# Design review: a nanobody against a TIGR02453 family protein

Target, a TIGR02453 family protein from Eubacteriales: MFEGFSGATVDFMWGIRFNNEKSWFEAHKEEYLTHFQRPMKALANEVYDRFLDKHPDLDLVCKVSRIYRDARRLFGRGPYKDHLWLSLVRPHVEPGSEPVFWFELEPEGWSCGMGFWMAPAVTMAKLRARMDRDPKPMEQLARRLNKQDQFILEGEDYKRPKAAPSPLLQPWYSKKSFALSHSAPHQELLWSHDLADTLVDSFEFLLPYYQYILSLSGDPDPRQA

Starting nanobody, numbered sequentially along the chain: EVQLLESGGGEVQPGGSLRLSCAASGFDVEDSSTSWYRQAPGKQREWVSTIKQTGVAFYAESVKGRFTISRDNAKNTLYLQMSSLRAEDTAVYYCATRPRRFGLGWDDPPMYWGQGTLVTVKP

Predicted structure:
């Protein structure tokens, strides 16, 4: 059962960021396992089980990131990440082809949300075409997002975006890729079970956006006309 | 190539103010998580503040309420407005950036660092 992260979690993350070598990691491995890895796995398992209990029709699996960096992506750094994340994803799809739900803990703070690292161009083209053809469902989702301040639409914009069907849709229409995200500094929430509750509620809030994006897969590719 | 160039350091009296700048090239500050760090003589480098690509700003407890991180997307420049400066704020200040990530697995880009600018708070 997830019982919270701790100040030792944060101390480990800063430590490994600035002492990124095997000798330091091995000397602090019990702190890593006790205060970071095992709590992250416990959080992931609890959030996954509770979210899927409410939505048994979703075909999701839970992944937790490893502390080890890909040897091909060291870029002169040491072999260890200084942050970990959990994600809920569909299995058996091309990585990055669909949005994911995530929680990430890093030395500076934490984040959670739903979205893409880099959305497929075809997906964003389908989204824009859907907005052109039938703007009302996405307008409802945009208004829903705009009525709260925990999650924001983020992502890189096209340099010269085309005009959206309405001003309400322009932020979505302009995106090359997107996520709906919440970012915060470390806070008391992280030190208790309440974080698990918060993540389940957060993923519930984000679910209509996730499902709308998944529904695009059946649409024709508008670039192939 | 990613490059960061800090400026605006100098000597200041306790209680005084300075604004540090970090001119960025090779990436857009709007699309990255960018930070200020500092290193006092004989001490380990420490985090000061971060602004996420979303515009949300985080601060170390030691500077909260006194320092403000911001950016100018048109000039591609990161700023740190420092006020109510204390002797313990004396350090070399570095800007740093990490390209956008959302905890989505395989993309763990490196952190890029500037050369630093010295801030000295004198009695």
């Amino acid at each position: 059962m997830f019982e919270g992260f701790s100040g030792a979690t944060v101390d480990f993350m800063w430590g490994i960021r600035f002492n990124n070598e095997k000798s330091w990691f091995e000397a602090h491995k019990e702190e890593y396992l006790t205060h970071f890895q095992r709590p992250m796995k416990a959080l992931a398992n609890e959030v996954y089980d509770r979210f899927l209990d409410k939505h048994p029709d979703l075909d999701l699996v839970c992944k937790v990131s490893r502390i080890y960096r890909d040897a091909r992506r060291l870029f002169g750094r040491g072999p260890y990440k200084d942050h970990l994340w959990l994600s809920l994803v569909r299995p058996h799809v091309e990585p990055g082809s669909e949005p994911v739900f995530w929680f990430e803990l890093e030395p500076e703070g934490w984040s959670c949300g739903m979205g893409f690292w880099m959305a497929p161009a075809v997906t964003m083209a389908k989204l824009r075409a859907r907005m052109d053809r039938d703007p009302k469902p996405m307008e409802q989702l945009a208004r829903r997002l705009n009525k709260q301040d925990q999650f924001i639409l983020e992502g890189e914009d096209y340099k010269r975006p085309k005009a959206a069907p309405s001003p309400l849709l322009q932020p979505w229409y302009s995106k090359k890729s997107f996520a709906l995200s919440h970012s915060a500094p470390h806070q008391e929430l992280l030190w208790s079970h309440d974080l698990a509750d918060t993540l389940v509620d957060s993923f519930e809030f984000l679910l209509p956006y996730y499902q709308y994006i998944l529904s695009l897969s059946g649409d024709p590719d508008p670039r192939q006309a | 190539e990613v490059q960061l160039l800090e400026s605006g350091g100098g000597e200041v009296q306790p209680g005084g103010s300075l604004r540090l700048s970090c001119a960025a090239s090779g990436f857009d500050v709007e699309d990255s998580s960018t930070s200020w760090y500092r290193q006092a003589p004989g001490k380990q480098r420490e985090w000061v503040s971060t602004i996420k690509q979303t515009g949300v700003a985080f601060y170390a407890e030691s500077v909260k309420g006194r320092f403000t991180i911001s950016r100018d997307n048109a000039k591609n420049t990161l700023y740190l407005q420092m006020s109510s400066l204390r002797a313990e704020d004396t350090a070399v200040y570095y800007c740093a950036t990490r390209p956008r990530r959302f905890g989505l697995g395989w993309d763990d880009p490196p952190m890029y660092w500037g050369q630093g600018t010295l801030v000295t708070v004198k009695p």

All structures and outcomes here are computed rather than measured, so every statement about binding is a prediction.

## Trial 1: Q53R

The binder is altered by Q53R, and its predicted grip on the target loosens. In CDR2, Q53 forms a hydrogen bond with target E154. Arginine could pair with that acid, but here it only grazes target E154 and G155, and binder F58 also loses contact with target E108. The likely cost is a hydrogen bond given up with no salt bridge in return. The starting design remains the running best.

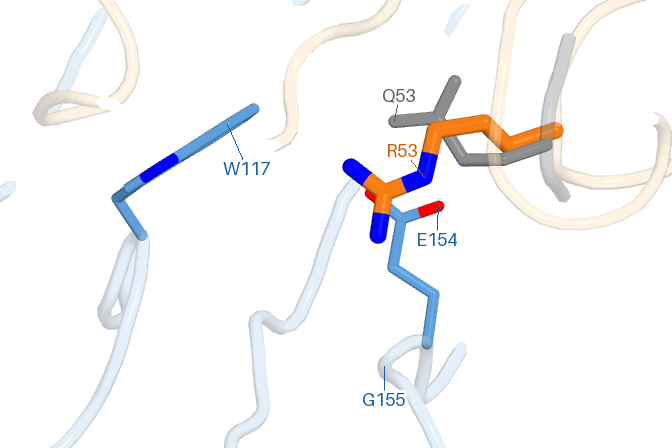
Q53R beside target W117, E154 and G155, with the old side chain in gray, the new one in orange and target residues in blue. Throughout, dashed lines are the polar contacts of just the one model drawn; the description keeps to bonds found in a majority of the models.

## Trial 2: D28N/K52E

When D28N/K52E is introduced, the modelled complex is far weaker. In CDR1, D28 has no consistent partner, while K52 in CDR2 forms a salt bridge with target E106. The variant cannot be placed reliably on the target, so its contacts are unknown. Turning an attractive charge pair into a repulsive one is the plausible cause, although neither substitution is tested alone. Both are dropped.

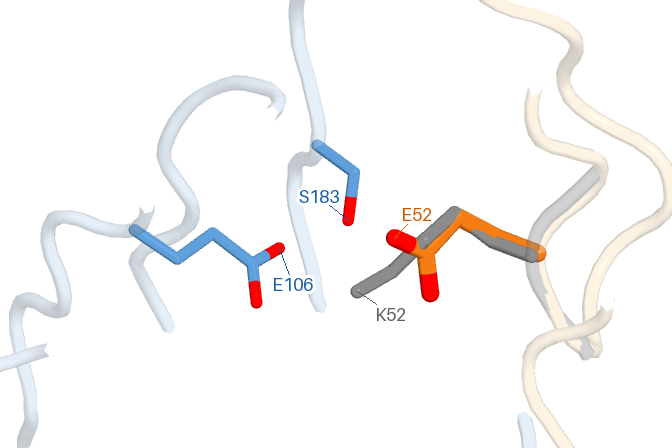
K52E near target E106 and S183, with the variant laid onto the earlier design's pose.

## Trial 3: T54H/P109G

The likely effect of T54H/P109G is that predicted binding stays about the same. In CDR2, H54 keeps threonine's contact with target I152 and adds a hydrogen bond to target E154, but binder Q53 loses its own bond to that acid, so the two changes may cancel. In CDR3, G109 preserves proline's backbone hydrogen bond to target R77. The running best is unchanged.

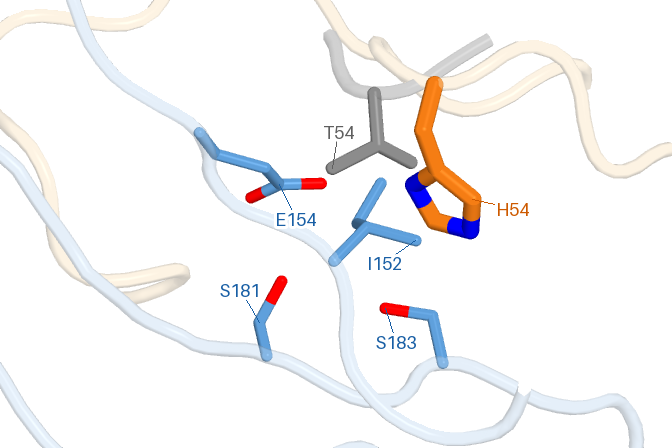
T54H among target I152, E154, S181 and S183.

## Trial 4: T54N/L104N

The binder is altered by T54N/L104N, and its predicted grip tightens. N54 still rests against target I152, reaches target E154 and gains a hydrogen bond to target S183, a natural partner for an amide. In CDR3, L104 lies against target W102, F116 and W117, whereas N104 contacts target V100. Binder F102, previously confined to target W117, now covers all of those aromatics, which may make up for the missing leucine. The gain cannot be assigned to either substitution, and both enter the running best.

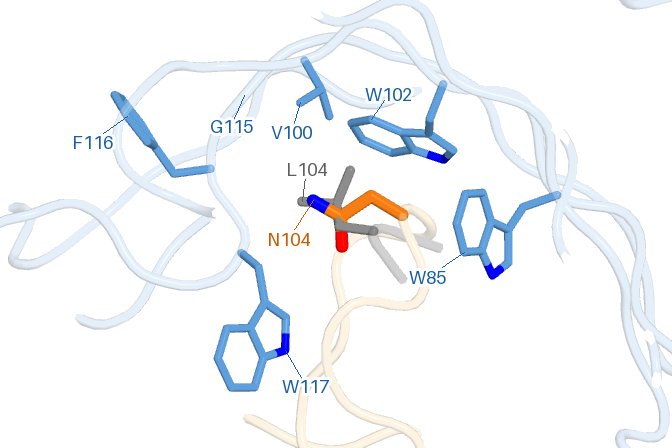
L104N with target W85, V100, W102, F116 and W117.

## Trial 5: R98A/F102G

When R98A/F102G is introduced into CDR3, the modelled complex is weaker. R98 forms a salt bridge with target D82, despite lying near the positive target residues R17 and R69; alanine only brushes target R77. F102 nestles against target W102, F116, W117 and A179, while glycine scarcely reaches W117. Framework Y37 also loses its hydrogen bond to target E108. A charge pair and aromatic packing disappear together, so this trial cannot separate their costs. Neither substitution is kept.

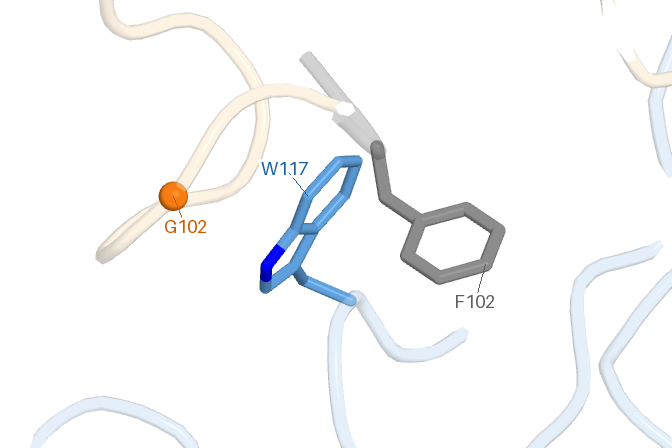
F102G beside target W117, with the old binder laid onto the new pose.

## Trial 6: R100N/P110S

The predicted effect of R100N/P110S is that binding gets much weaker. Both CDR3 residues start with only glancing contacts, R100 with target W117 and E154, and P110 with target R77. N100 settles against target W117, S110 skims target F75 and R77, and binder N54 loses its hydrogen bond to target S183. These changes hardly explain so large a drop; losing proline's restraint on the loop may contribute. The running best stands.

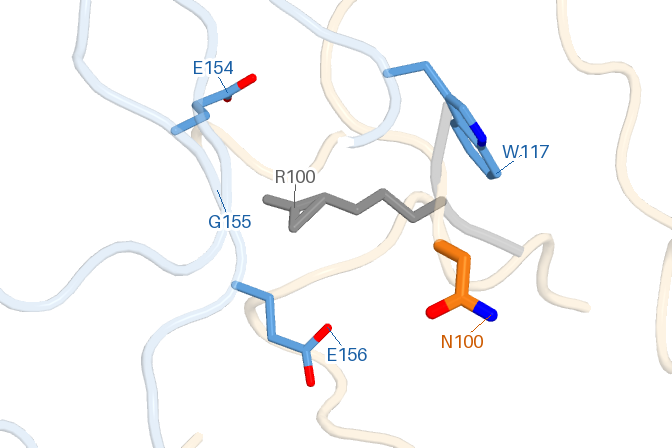
R100N with target W117, E154, G155 and E156.

## Trial 7: P109T

The binder is altered by P109T, and its computed grip loosens. The backbone hydrogen bond from this CDR3 position to target R77 gives way to a faint contact, and neighbouring binder D108 loses its salt bridges to target R69 and R77. Glycine keeps the backbone bond in trial 3, so proline itself is not essential. Threonine's branched side chain may instead favor a loop shape that misplaces D108. The running best retains P109.

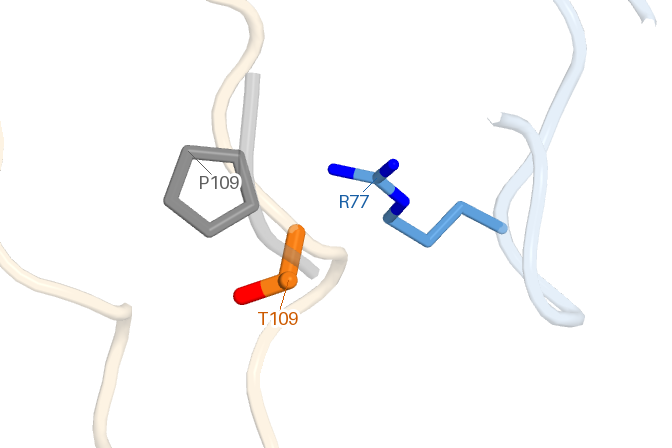
P109T next to target R77.

## Trial 8: F102L

When F102L is introduced, the modelled complex is about as tight as before. Phenylalanine's contacts with target W102, F116, W117 and A179 vanish, and leucine finds no lasting partner, while binder N54 gains a hydrogen bond to target E154. Either that bond compensates or the ring contributes less than its contacts suggest. The latter would point to R98A as the costlier part of trial 5, though glycine could also unsettle CDR3. F102L is not carried forward.

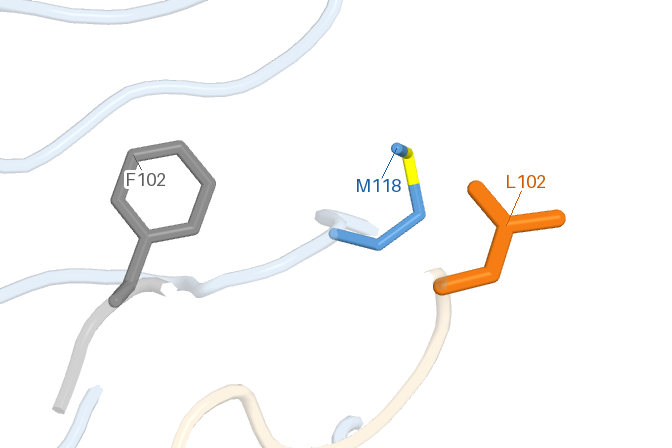
F102L near target M118, with the old binder laid onto the new pose.

## Trial 9: E30K/F58L/W106P

The expected effect of E30K/F58L/W106P is that binding gets stronger. In CDR1, E30 has no regular partner, while K30 just reaches target D157, and a positive charge may suit that acidic stretch. In CDR2, L58 keeps phenylalanine's contacts with target E108, A184 and P185 but gives up G109 and S183. In CDR3, P106 lies against target W117 as tryptophan does, and may stiffen the loop.

Elsewhere, binder D31 meets target E156 and binder N54 gains a backbone hydrogen bond to target E154, while binder D28 loses a salt bridge to target K159. No single substitution can take the credit, and all three join the running best.

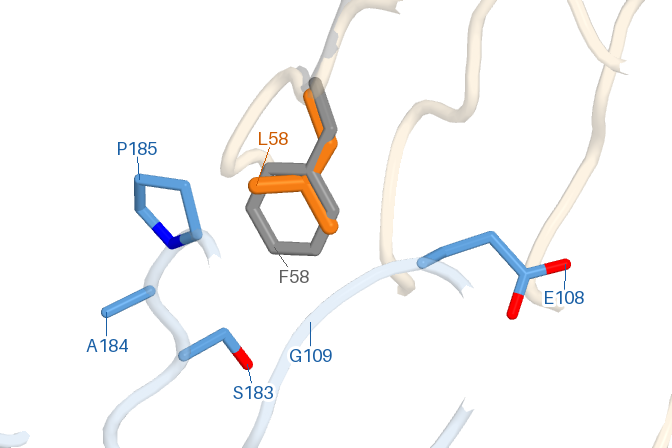
F58L with target E108, G109, S183, A184 and P185.

## Trial 10: N54E/G103L

The binder is altered by N54E/G103L, and its predicted grip loosens. N54 has a backbone hydrogen bond to target E154 and further bonds to target S181 and S183. Glutamate keeps the S183 bond and the contact with target I152, but sets a negative charge beside E154. In CDR3, G103 only skirts target W85, W102 and E104, whereas leucine presses against W102. Binder Q53 also regains its hydrogen bond to target E154. Repulsion and lost bonds at position 54 plausibly outweigh these gains, though leucine may carry its own cost. Both substitutions are dropped.

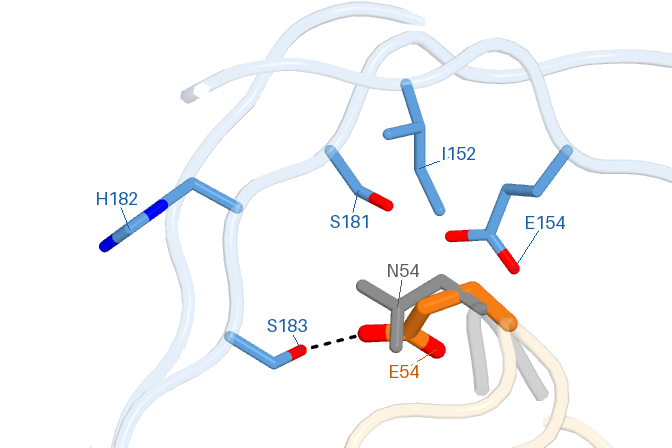
N54E among target I152, E154, S181, H182 and S183.

## Trial 11: Q53R

When Q53R is introduced into the current running best, the modelled complex is tighter. Here Q53 merely rests against target E154, and arginine turns that contact into a salt bridge. The pose shifts: binder N104 gains backbone-to-backbone hydrogen bonds with target F116 and W117 and meets target A179, while binder D108 moves away from the like charge of target D82. The binder gives up D31's packing with target E156 and N54's backbone bond to target E154.

In trial 1, the same substitution costs a hydrogen bond and forms no salt bridge. The substitutions adopted since then apparently let arginine engage the acid. R53 enters the running best.

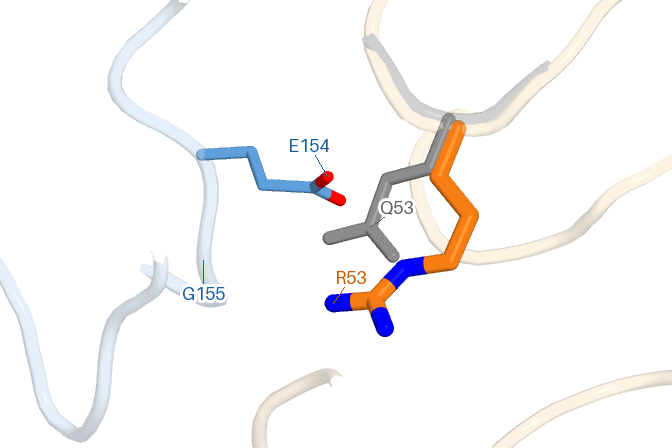
Q53R beside target E154 and G155.

## Trial 12: N104L/P110E

The predicted effect of N104L/P110E is that binding gets weaker. The restored leucine contacts target V100 and W102, but lacks asparagine's backbone bonds to target F116 and W117 and its contact with A179. P110 leans on target F75, whereas E110 lies against target R77 without forming a salt bridge. Either substitution could disturb the CDR3 shape that supports backbone pairing, and neither is kept.

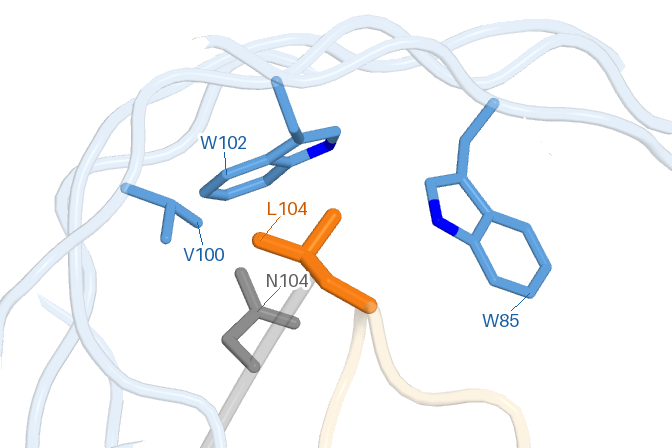
N104L with target W85, V100 and W102, with the old binder laid onto the new pose.

## Trial 13: R98Y

The binder is altered by R98Y, and its computed grip loosens sharply. Tyrosine removes the positive charge near target R17 and R69, but also breaks the salt bridge with target D82, leaving only marginal contact with R17 and D82. The pose shifts, and binder N104 loses its backbone bonds to target F116 and W117 and its contact with A179. Binder F102 moves against target W102 and A179 without making up the loss. This suggests that the salt bridge anchors CDR3 despite the like charges nearby. R98 stays.

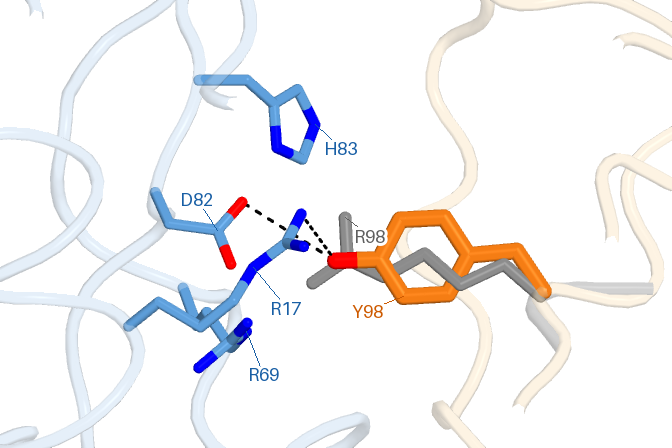
R98Y among target R17, R69, D82 and H83.

## Trial 14: D31E

When D31E is introduced, the modelled complex is weaker. In CDR1, D31 sits near the like charge of target E156, and the longer glutamate lies directly against that residue. Crowding two acids may be unfavorable, but the contacts do not clearly explain the result. The running best keeps D31.

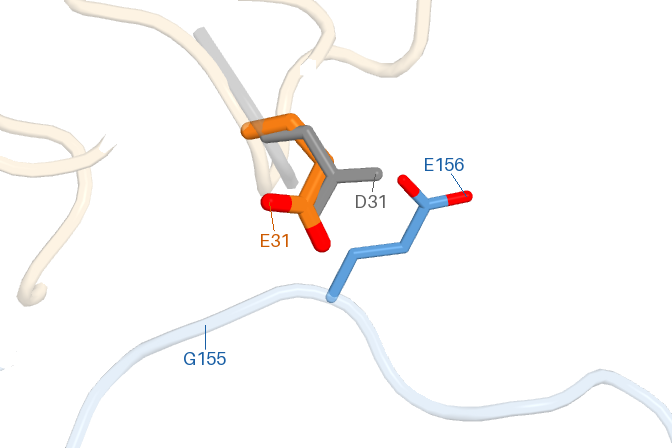
D31E beside target G155 and E156.

## The resulting design and what the target wants

The best design overall comes from trial 11. It carries E30K/Q53R/T54N/F58L/L104N/W106P and is predicted to bind far better than the start, with a confidently modelled interface.

Final nanobody: EVQLLESGGGEVQPGGSLRLSCAASGFDVKDSSTSWYRQAPGKQREWVSTIKRNGVALYAESVKGRFTISRDNAKNTLYLQMSSLRAEDTAVYYCATRPRRFGNGPDDPPMYWGQGTLVTVKP

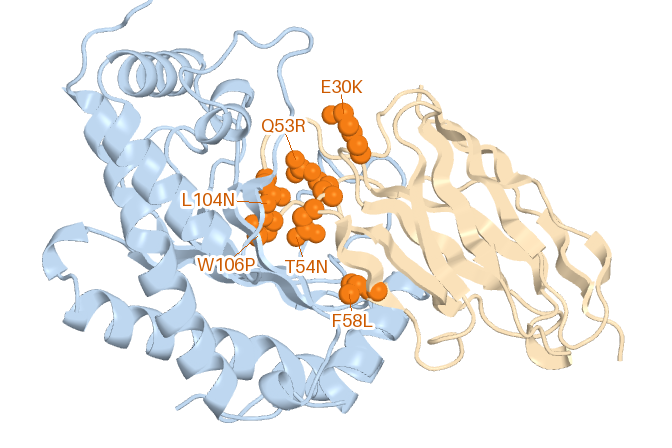
The whole final complex, with the target in pale blue, the binder in pale orange and side chains that differ from the start as orange spheres.

In CDR2, the predictions favor positive side chains at 52 and 53, facing target E106 and E154, although R53 helps only in the later background. Position 54 suits a neutral amide that can bond to target S181 and S183, and leucine suffices at 58. Framework Y37, R45, W47 and W113 cover target W14 and F18, but no trial varies them.

In CDR3, the predictions favor R98 paired with target D82, and an acidic D108 held against target R69 and R77, with proline or glycine at 109. They also favor a loop containing G103, N104, P106 and P110, whose backbone pairs with target F116 and W117, though these positions are tested only in combinations. Extra hydrophobic contact from this loop is no reliable guide to predicted affinity.

The predictions argue against replacing R98, placing threonine at 109 or lengthening the acid at 31. With less certainty, because the evidence comes from paired substitutions, they also disfavor acids at binder 52 and 54 and the loss of P110.